The site considered here on the Clostridium septum formation inhibitor MinC poses a problem of mixed chemistry. Its strands and loops place aromatic and aliphatic side chains beside charged and polar ones, so a binder has to cover nonpolar surface without leaving polar groups stranded. The binder is a 117-residue nanobody. All structures and changes in binding come from computation, not experiment.

Target sequence: MRRTVRSGQIINYPGNIVIIGDVNAGSEIYADGNIIVLGALKGYAHAGFGGNSKAIVAAFYLQPEILQIANVMTRSPEGSDKPQYPEVARVKGGTIIVEPYLPNKFI

Starting nanobody: QVQLQESGGGLVQPGGSLRLSCAASGSTSSIHIMGWYRQAPGKQRELVAAINKHGGTLYADSVKGRFTISRDNAKNTVYLQMNSLKPEDTAVYYCTADDRSELKQYWGQGTQVTVSS

In silico complex, binder last:
Amino acid sequence: MRRTVRSGQIINYPGNIVIIGDVNAGSEIYADGNIIVLGALKGYAHAGFGGNSKAIVAAFYLQPEILQIANVMTRSPEGSDKPQYPEVARVKGGTIIVEPYLPNKFI
Amino acid sequence: QVQLQESGGGLVQPGGSLRLSCAASGSTSSIHIMGWYRQAPGKQRELVAAINKHGGTLYADSVKGRFTISRDNAKNTVYLQMNSLKPEDTAVYYCTADDRSELKQYWGQGTQVTVSS
């Protein structure tokens, strides 16, 4: 998907979704699988809709209002902080953890 | 707080049908997903079907084409139409609701579905 998801827009996708653009506050993304945002993720994102706890959510700027993976929910821990690196969220031990994605094998 | 009340369970012959209902009451304005899980004796609880407030649905592979989930947002009620029932569908069926304001998943008390000749 090559566009900004604007406030009030809702995406339901039966699979993995890649968004090239921003997901703005007040928007909602639901995917059966993974959600990858090449941009800022500020809206509501639900990966693994239907119970796939191995789904991930990733973004260049991962700042969602609420993040849900399968049945596990959390609010954005960073608030308005601008991350320096892409981040990946996944379920580990029954909670959502957020990690930088920096596979730096070229430096 | 959200309370969930299931109904519609019972005994049915193989090949038969049942319709489960689940009404949500209390503070329901932030419920964005309702669904059904089931648990057979000695087995882990498994998702059967889920529906979001915008009509998006998901089904377990074992029930696709046989079960249909639907939702009446005005009544805060979710339904599970179960067709072509098999003995393997015998379980306690639990209604769930996900509340994104409280970041909680609520569970009903369960309703027994038994498929047996």
């Amino acid at each position: 998907m090559r566009r900004t998801v604007r406030s009030g827009q809702i995406i339901n996708y039966p699979g993995n979704i890649v968004i090239i653009g921003d997901v703005n506050a007040g928007s909602e993304i639901y995917a059966d699988g993974n959600i990858i945002v090449l941009g800022a993720l500020k809206g509501y994102a639900h990966a693994g809709f239907g119970g796939n706890s191995k789904a991930i959510v990733a973004a260049f700027y991962l700042q969602p209002e609420i993040l849900q993976i399968a049945n596990v929910m959390t609010r954005s821990p960073e608030g308005s902080d601008k991350p320096q690196y892409p981040e990946v969220a996944r379920v580990k031990g029954g909670t959502i953890i957020v990690e930088p994605y920096l596979p730096n094998k070229f430096i | 707080q959200v309370q969930l009340q299931e109904s519609g369970g019972g005994l049915v012959q193989p090949g038969g049908s049942l319709r489960l209902s689940c009404a949500a009451s209390g503070s329901t304005s932030s419920i964005h997903i309702m669904g059904w899980y089931r648990q057979a004796p000695g087995k882990q609880r498994e998702l059967v079907a889920a529906i979001n407030k915008h009509g998006g649905t998901l089904y377990a592979d074992s029930v696709k084409g046989r079960f249909t989930i639907s939702r009446d947002n005005a009544k805060n009620t979710v339904y599970l139409q179960m067709n072509s029932l098999k003995p393997e569908d015998t379980a306690v069926y639990y209604c769930t609701a996900d509340d994104r304001s409280e970041l909680k998943q609520y569970w009903g008390q369960g309703t027994q579905v038994t498929v047996s000749s």

Residues are numbered sequentially along each chain, not by an antibody scheme. Every replacement is made in the binder and compared with the template, the best design so far, which changes only where stated. The first template is the starting nanobody, whose position on the target cannot be modelled reliably.

## Round 1: position 56

The replacement p.Gly56Met adds a flexible, nonpolar side chain to CDR2, where the glycine has no assignable contacts. Provided it is present, the binder's predicted hold on the target stays about the same. Met56 rests against target Asn12 and Phe49, but this packing alone appears insufficient, and the glycine is retained.

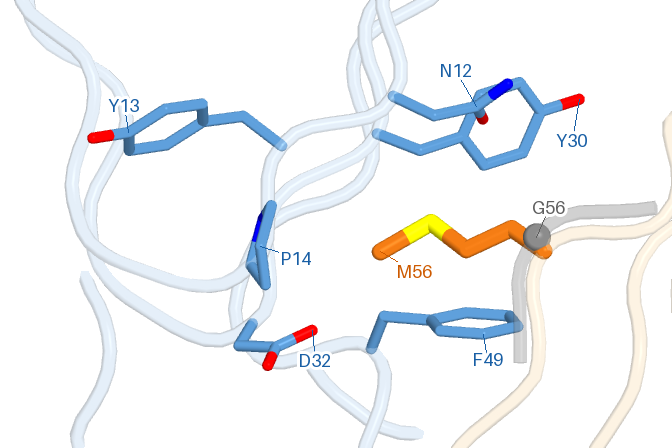
Position 56 in p.Gly56Met near target Asn12, Asp32 and Phe49, with the old side chain gray, the new one orange and target residues blue. Only one of the repeated predictions is pictured each time, with dashes for its possible hydrogen bonds; the text follows the consensus of the predictions, so the two can differ.

## Round 2: position 32

In CDR1, p.His32Asp puts an acid in place of a histidine whose partners are unknown. Judged against the template, it confers essentially no change in predicted binding. The pose remains uncertain, so no structural reason can be given.

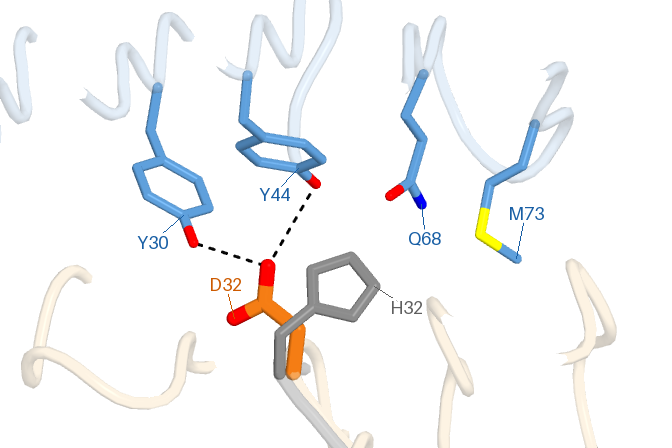
The p.His32Asp site with target Tyr30, Tyr44, Gln68 and Met73.

## Round 3: position 98

The replacement p.Asp98Gly removes a CDR3 carboxylate that likewise has no established partner. The model indicates that it likely disfavors complex formation. Neither design docks reliably, so a lost interaction cannot be distinguished from a more mobile loop.

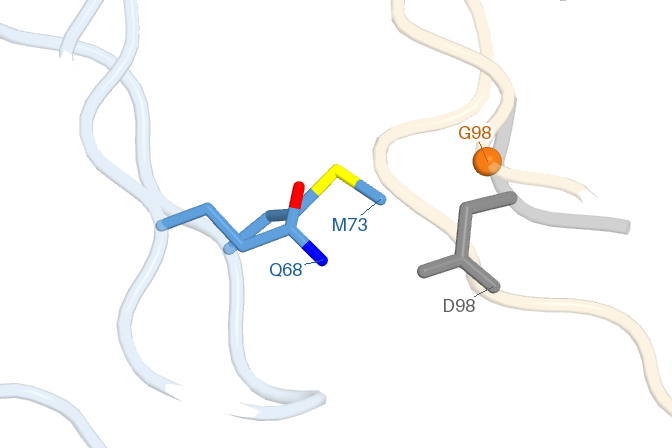
The p.Asp98Gly site with target Gln68 and Met73.

## Round 4: positions 32 and 54

The pair p.His32Val + p.His54Tyr replaces histidines in CDR1 and CDR2, both without defined contacts. Provided both replacements are present, the binder's hold is expected to loosen. The placement is again unreliable, and the loss cannot be assigned to either position.

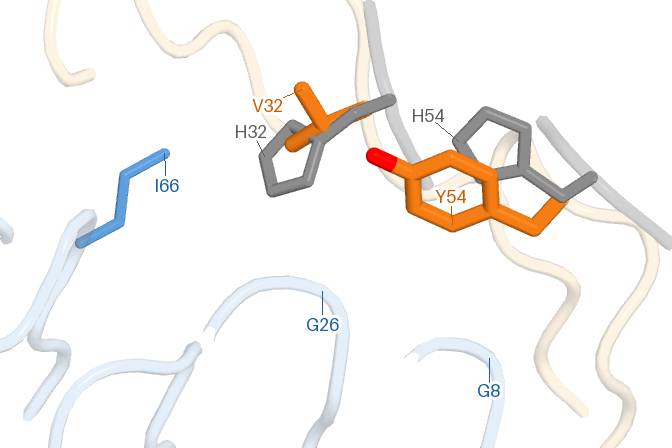
The p.His32Val + p.His54Tyr sites with target Gly8, Gly26 and Ile66, the old binder being overlaid on the new pose.

## Round 5: position 56

With p.Gly56Tyr, an aromatic ring bearing a hydroxyl replaces the CDR2 glycine, whose contacts are still undefined. Judged against the template, it confers greatly improved predicted binding, and this design becomes the template. Tyr56 packs against target Asn12 and Phe49 and hydrogen-bonds to target Asp32. Methionine reaches the same packing partners without benefit, so the rigid ring, the polar bond or both probably make the difference.

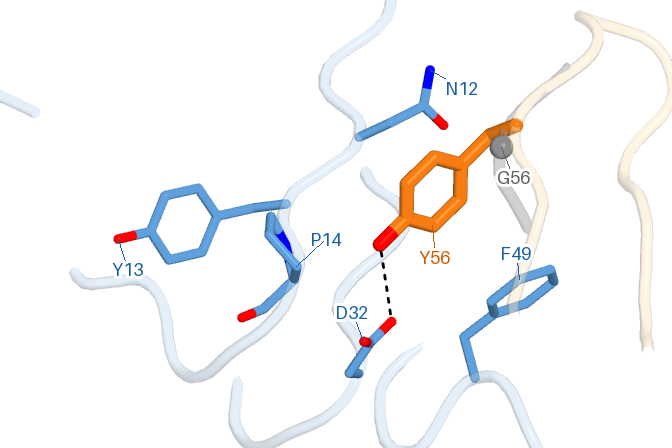
The p.Gly56Tyr site with target Asn12, Tyr13, Asp32 and Phe49.

## Round 6: positions 58 and 105

In p.Leu58Arg + p.Gln105His, the CDR2 leucine initially lies against target Asp32, Phe49 and Gly50, and the CDR3 glutamine hydrogen-bonds to target Asn71. By prediction, the pair likely favors complex formation, and both replacements enter the template.

Arg58 gives up Gly50 but keeps the other packing, adding a salt bridge to target Asp32 and a hydrogen bond to the Phe49 backbone. His105 packs against target Asn71. Binder Tyr56 also gains a bond to the target Tyr13 backbone, and binder Asp98 meets target Met73. A cation plausibly suits the nearby acid better than leucine does, although neither replacement is tested alone.

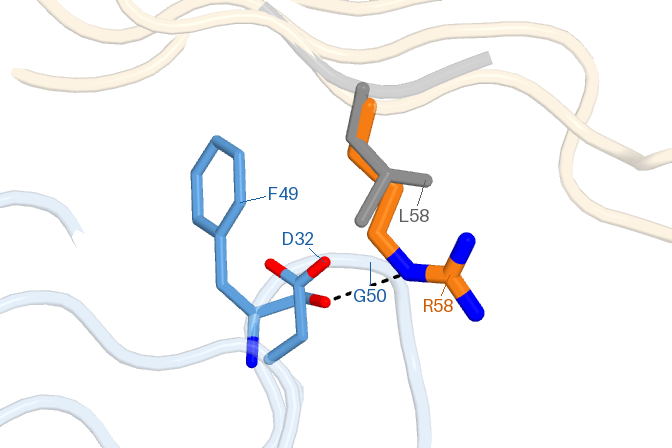
The p.Leu58Arg site with target Asp32, Phe49 and Gly50.

## Round 7: positions 33 and 54

The next pair is p.Ile33Tyr + p.His54Val. Ile33 in CDR1 contacts target Tyr30, His46 and Phe49, while His54 in CDR2 packs against target Ile10 and Tyr30 and hydrogen-bonds to Glu28. Provided both replacements are present, the predicted hold loosens sharply.

Both positions lose target Tyr30, and Val54 retains only Ile10. Binder His32 also loses its contacts with target Tyr44 and Gln68. Valine's inability to bond to the glutamate and crowding by the tyrosine are both plausible causes.

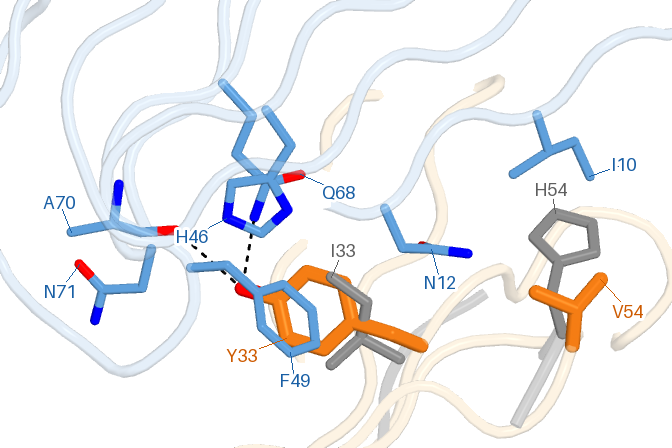
The p.Ile33Tyr + p.His54Val sites with target Ile10, His46, Phe49 and Gln68.

## Round 8: positions 51 and 98

In p.Ile51Glu + p.Asp98Gly, the CDR2 isoleucine only grazes target Phe49, whereas the CDR3 aspartate hydrogen-bonds to target Gln68 and packs against Met73. Judged against the template, the pair confers diminished binding in the model. Glu51 remains marginal, Gly98 makes no persistent contact, and binder Ile33 leaves target Tyr30. Losing the aspartate probably contributes, since that replacement alone is also unfavorable in round 3, but the glutamate may add its own cost.

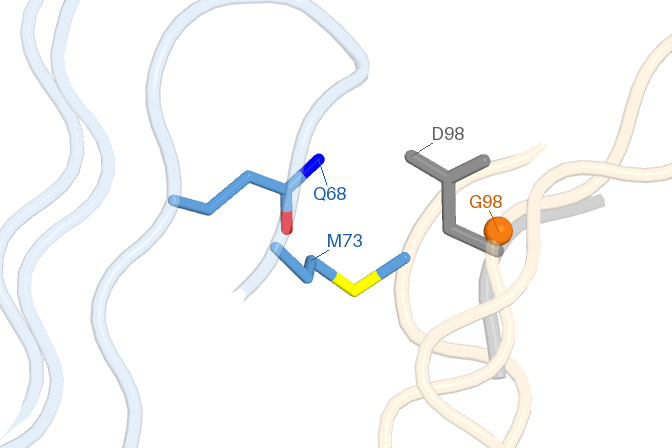
The p.Asp98Gly site with target Gln68 and Met73.

## Round 9: positions 50 and 103

The pair p.Ala50Phe + p.Leu103Pro alters a CDR2 alanine lying against target Phe49 and a CDR3 leucine packed against target Ile66, Met73, Thr74 and Arg75. The prediction is that it likely disfavors complex formation by a wide margin.

Phe50 gains no new partner, and Pro103 loses target Thr74. Hydrogen bonds from binder His32 to target Gln68 and from binder Arg58 to the target Phe49 backbone disappear. The ring may be too bulky, or the proline may distort CDR3.

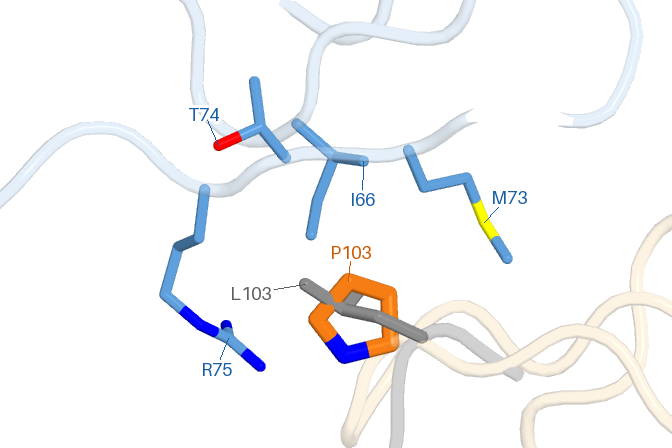
The p.Leu103Pro site with target Ile66, Met73, Thr74 and Arg75.

## Round 10: positions 51 and 104

In p.Ile51Val + p.Lys104Met, the original CDR2 and CDR3 residues brush target Phe49 and Met73, respectively. Provided both replacements are present, the computed hold loosens.

The new side chains are equally peripheral, so direct contacts do not explain the result. Binder His54 gains packing against target Glu28, but binder Lys53 loses its salt bridge to that acid. Binder Ile33 leaves target Tyr30, and binder Arg58 loses its backbone bond to target Phe49. An indirect shift of the loops is possible.

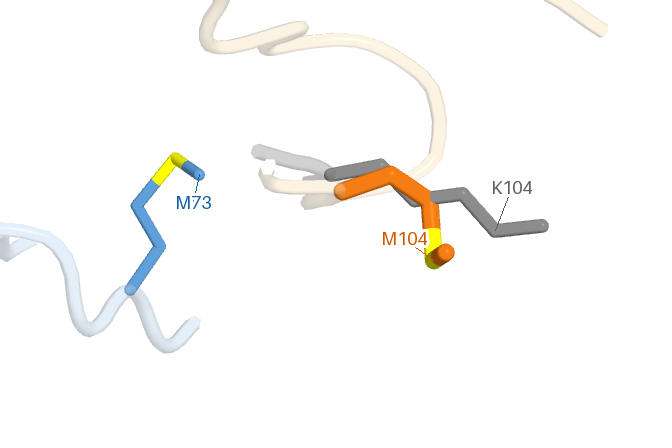
The p.Lys104Met site with target Met73.

## Round 11: position 100

The replacement p.Arg100Trp removes a CDR3 arginine that forms a salt bridge with target Glu28 and packs against Tyr44 and Ile66. Judged against the template, it confers no clear change in predicted binding.

Trp100 spreads over target Tyr30, Tyr44, Ile66 and Met73 and hydrogen-bonds to Gln68, while its backbone bonds to Arg75. The salt bridge is gone, as are the contacts of binder His32 with target Tyr44 and Gln68. The gains may simply offset the losses.

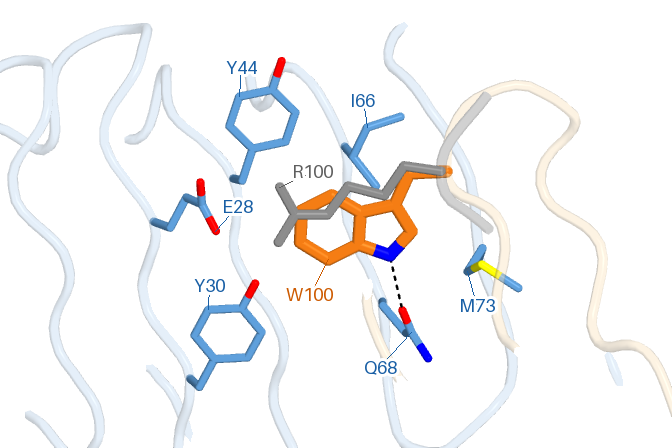
The p.Arg100Trp site with target Glu28, Tyr30, Tyr44, Ile66, Gln68 and Met73.

## Round 12: position 50

In CDR2, p.Ala50Gly deletes the methyl group that rests on target Phe49. According to the model, it likely disfavors complex formation. Gly50 scarcely reaches the ring, and binder Arg58 loses its bond to the target Phe49 backbone. Together with round 9, this suggests a snug space suited to a small side chain.

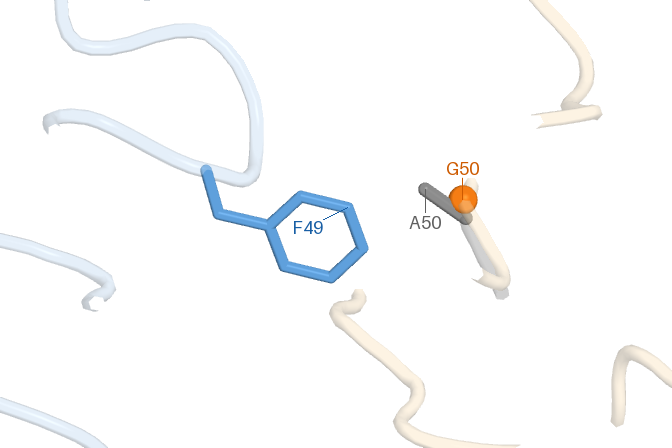
The p.Ala50Gly site with target Phe49.

## Round 13: positions 57 and 101

In p.Thr57Ser + p.Ser101Pro, the CDR2 threonine makes only glancing contact with target Phe49, and the CDR3 serine bonds through its backbone to target Arg75. Provided both replacements are present, the hold is predicted to loosen greatly.

Both contacts persist, although binder His32 parts from target Tyr44 and Gln68. The same loss is tolerated in round 11, so it accounts poorly for the decline. Proline may strain the loop, but its effect is not isolated.

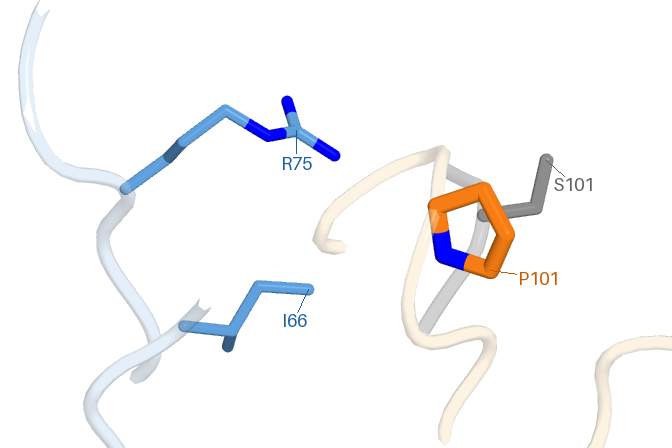
The p.Ser101Pro site with target Ile66 and Arg75.

## Round 14: position 100

With p.Arg100Thr, a short polar residue replaces the CDR3 arginine that reaches target Glu28, Tyr44 and Ile66. Judged against the template, it confers little or no change in computed binding. Thr100 keeps target Ile66 and bonds through its backbone to Arg75, while binder His32 loses its hydrogen bonds to target Tyr44 and Gln68. Since tryptophan is also tolerated, the arginine's salt bridge appears dispensable.

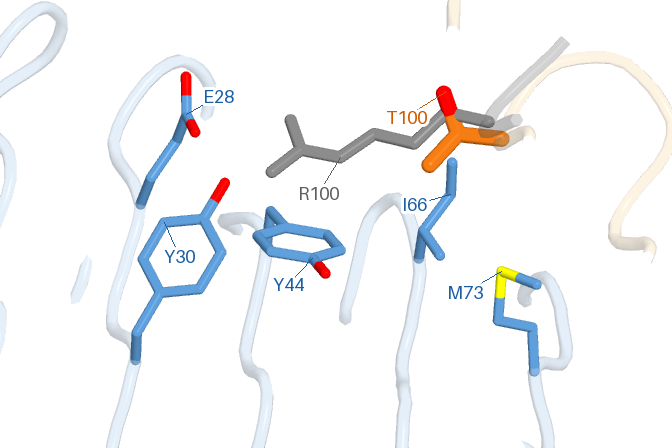
The p.Arg100Thr site with target Glu28, Tyr44 and Ile66.

## Round 15: position 99

The replacement p.Asp99Glu lengthens a CDR3 acid at the fringe of target Met73. It likely leaves modelled complex formation unaffected. Glu99 is just as marginal, as might be expected when the charge is conserved and no partner is gained.

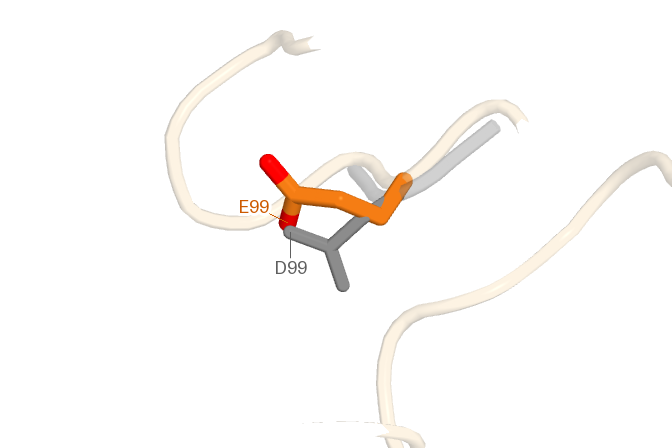
The p.Asp99Glu site, with no target residue close enough to be drawn.

## Round 16: positions 100 and 103

The CDR3 pair p.Arg100Lys + p.Leu103Asn changes the arginine contacting target Glu28, Tyr44 and Ile66 and the leucine covering target Ile66, Met73, Thr74 and Arg75. Provided both replacements are present, the predicted hold loosens substantially.

Lys100 preserves the arginine's contacts and adds a backbone bond to target Arg75, whereas Asn103 retains only Met73. Given the tolerance of position 100, lost nonpolar packing at 103 is the likelier cause, though it is not tested separately.

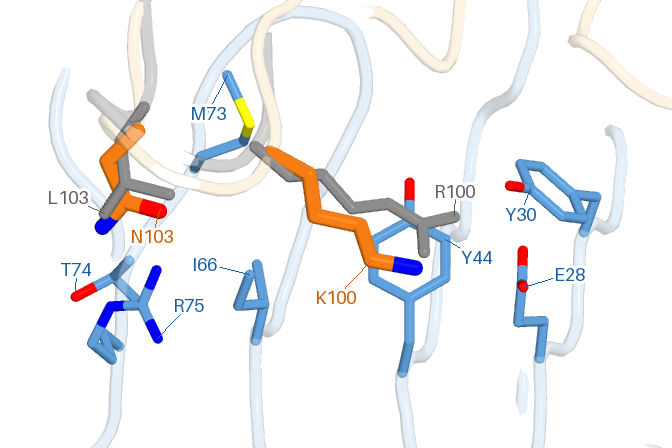
The p.Arg100Lys + p.Leu103Asn sites with target Glu28, Tyr44, Ile66, Met73, Thr74 and Arg75.

## Round 17: position 33

In CDR1, p.Ile33Asn substitutes an amide for the isoleucine packed against target Tyr30, His46 and Phe49. Judged against the template, it confers improved predicted binding and is carried forward.

Asn33 loses target Tyr30 but keeps Phe49 and hydrogen-bonds to His46. Binder His54 gains packing against target Glu28, while binder His32 releases target Tyr44 and Gln68. A compact polar group probably complements the target histidine better than isoleucine does, or than the bulky tyrosine of round 7.

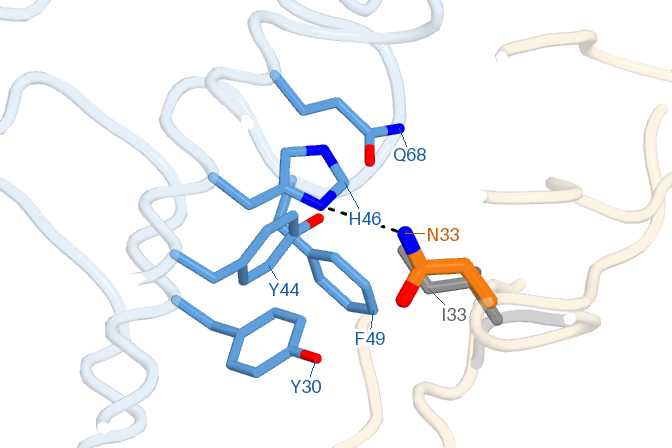
The p.Ile33Asn site with target Tyr30, Tyr44, His46, Phe49 and Gln68.

## Round 18: positions 32 and 100

The pair p.His32Tyr + p.Arg100Thr replaces a CDR1 histidine that now lacks a stable partner and a CDR3 arginine engaging target Glu28, Tyr30, Tyr44, Ile66 and Arg75. By prediction, it likely favors complex formation, and both replacements join the template.

Tyr32 packs against target Tyr44, and Thr100 keeps only the Ile66 packing and the backbone bond to Arg75. Binder Asn33 gains hydrogen bonds to target Tyr44 and Gln68, and binder Lys53 pairs with target Glu28. The smaller threonine may make room for these interactions. It is neutral alone on an earlier template, so the gain could reflect either the tyrosine or the combination.

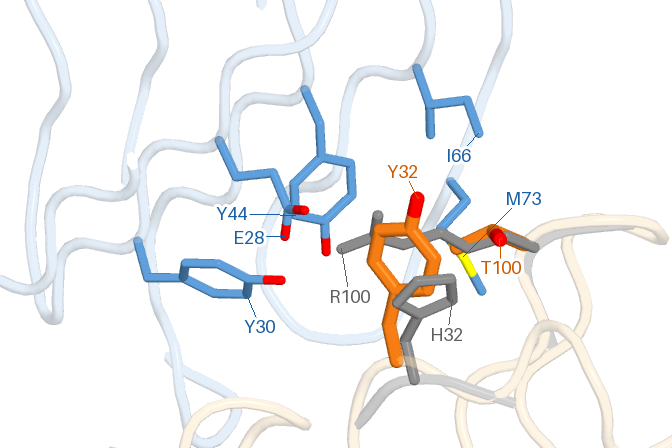
The p.His32Tyr + p.Arg100Thr sites with target Glu28, Tyr30, Tyr44, Ile66 and Met73.

## Best design and target preferences

The best design is that of round 18, carrying p.His32Tyr + p.Ile33Asn + p.Gly56Tyr + p.Leu58Arg + p.Arg100Thr + p.Gln105His. It has a confidently modelled interface and far better predicted binding than the starting nanobody.

Final nanobody: QVQLQESGGGLVQPGGSLRLSCAASGSTSSIYNMGWYRQAPGKQRELVAAINKHGYTRYADSVKGRFTISRDNAKNTVYLQMNSLKPEDTAVYYCTADDTSELKHYWGQGTQVTVSS

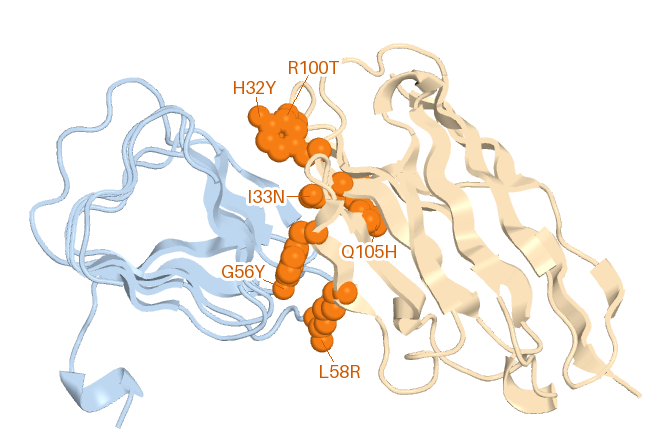
The final complex, with the target pale blue, the binder pale orange and side chains that differ from the start shown as orange spheres.

The predictions favor a CDR2 that surrounds target Phe49, with a small alanine at binder position 50, a tyrosine at 56 that also bonds to target Asp32, and an arginine at 58 that bonds to the Phe49 backbone. Binder Lys53 and His54 supply polar partners for target Glu28. In CDR1, they favor a compact amide at 33 for target Tyr44, His46 and Gln68, alongside an aromatic residue at 32. In CDR3, they favor keeping Asp98 for target Gln68 and nonpolar Leu103 for the patch around target Ile66 and Met73, with His105 meeting target Asn71. Position 100 accepts varied side chains, and 99 accepts either acid.

The predictions argue against glycine at binder position 50 or 98. On the weaker evidence of paired replacements, they also discourage large rings at 33 or 50, replacing His54 or Ile51, proline at 101 or 103, and a short polar side chain at 103.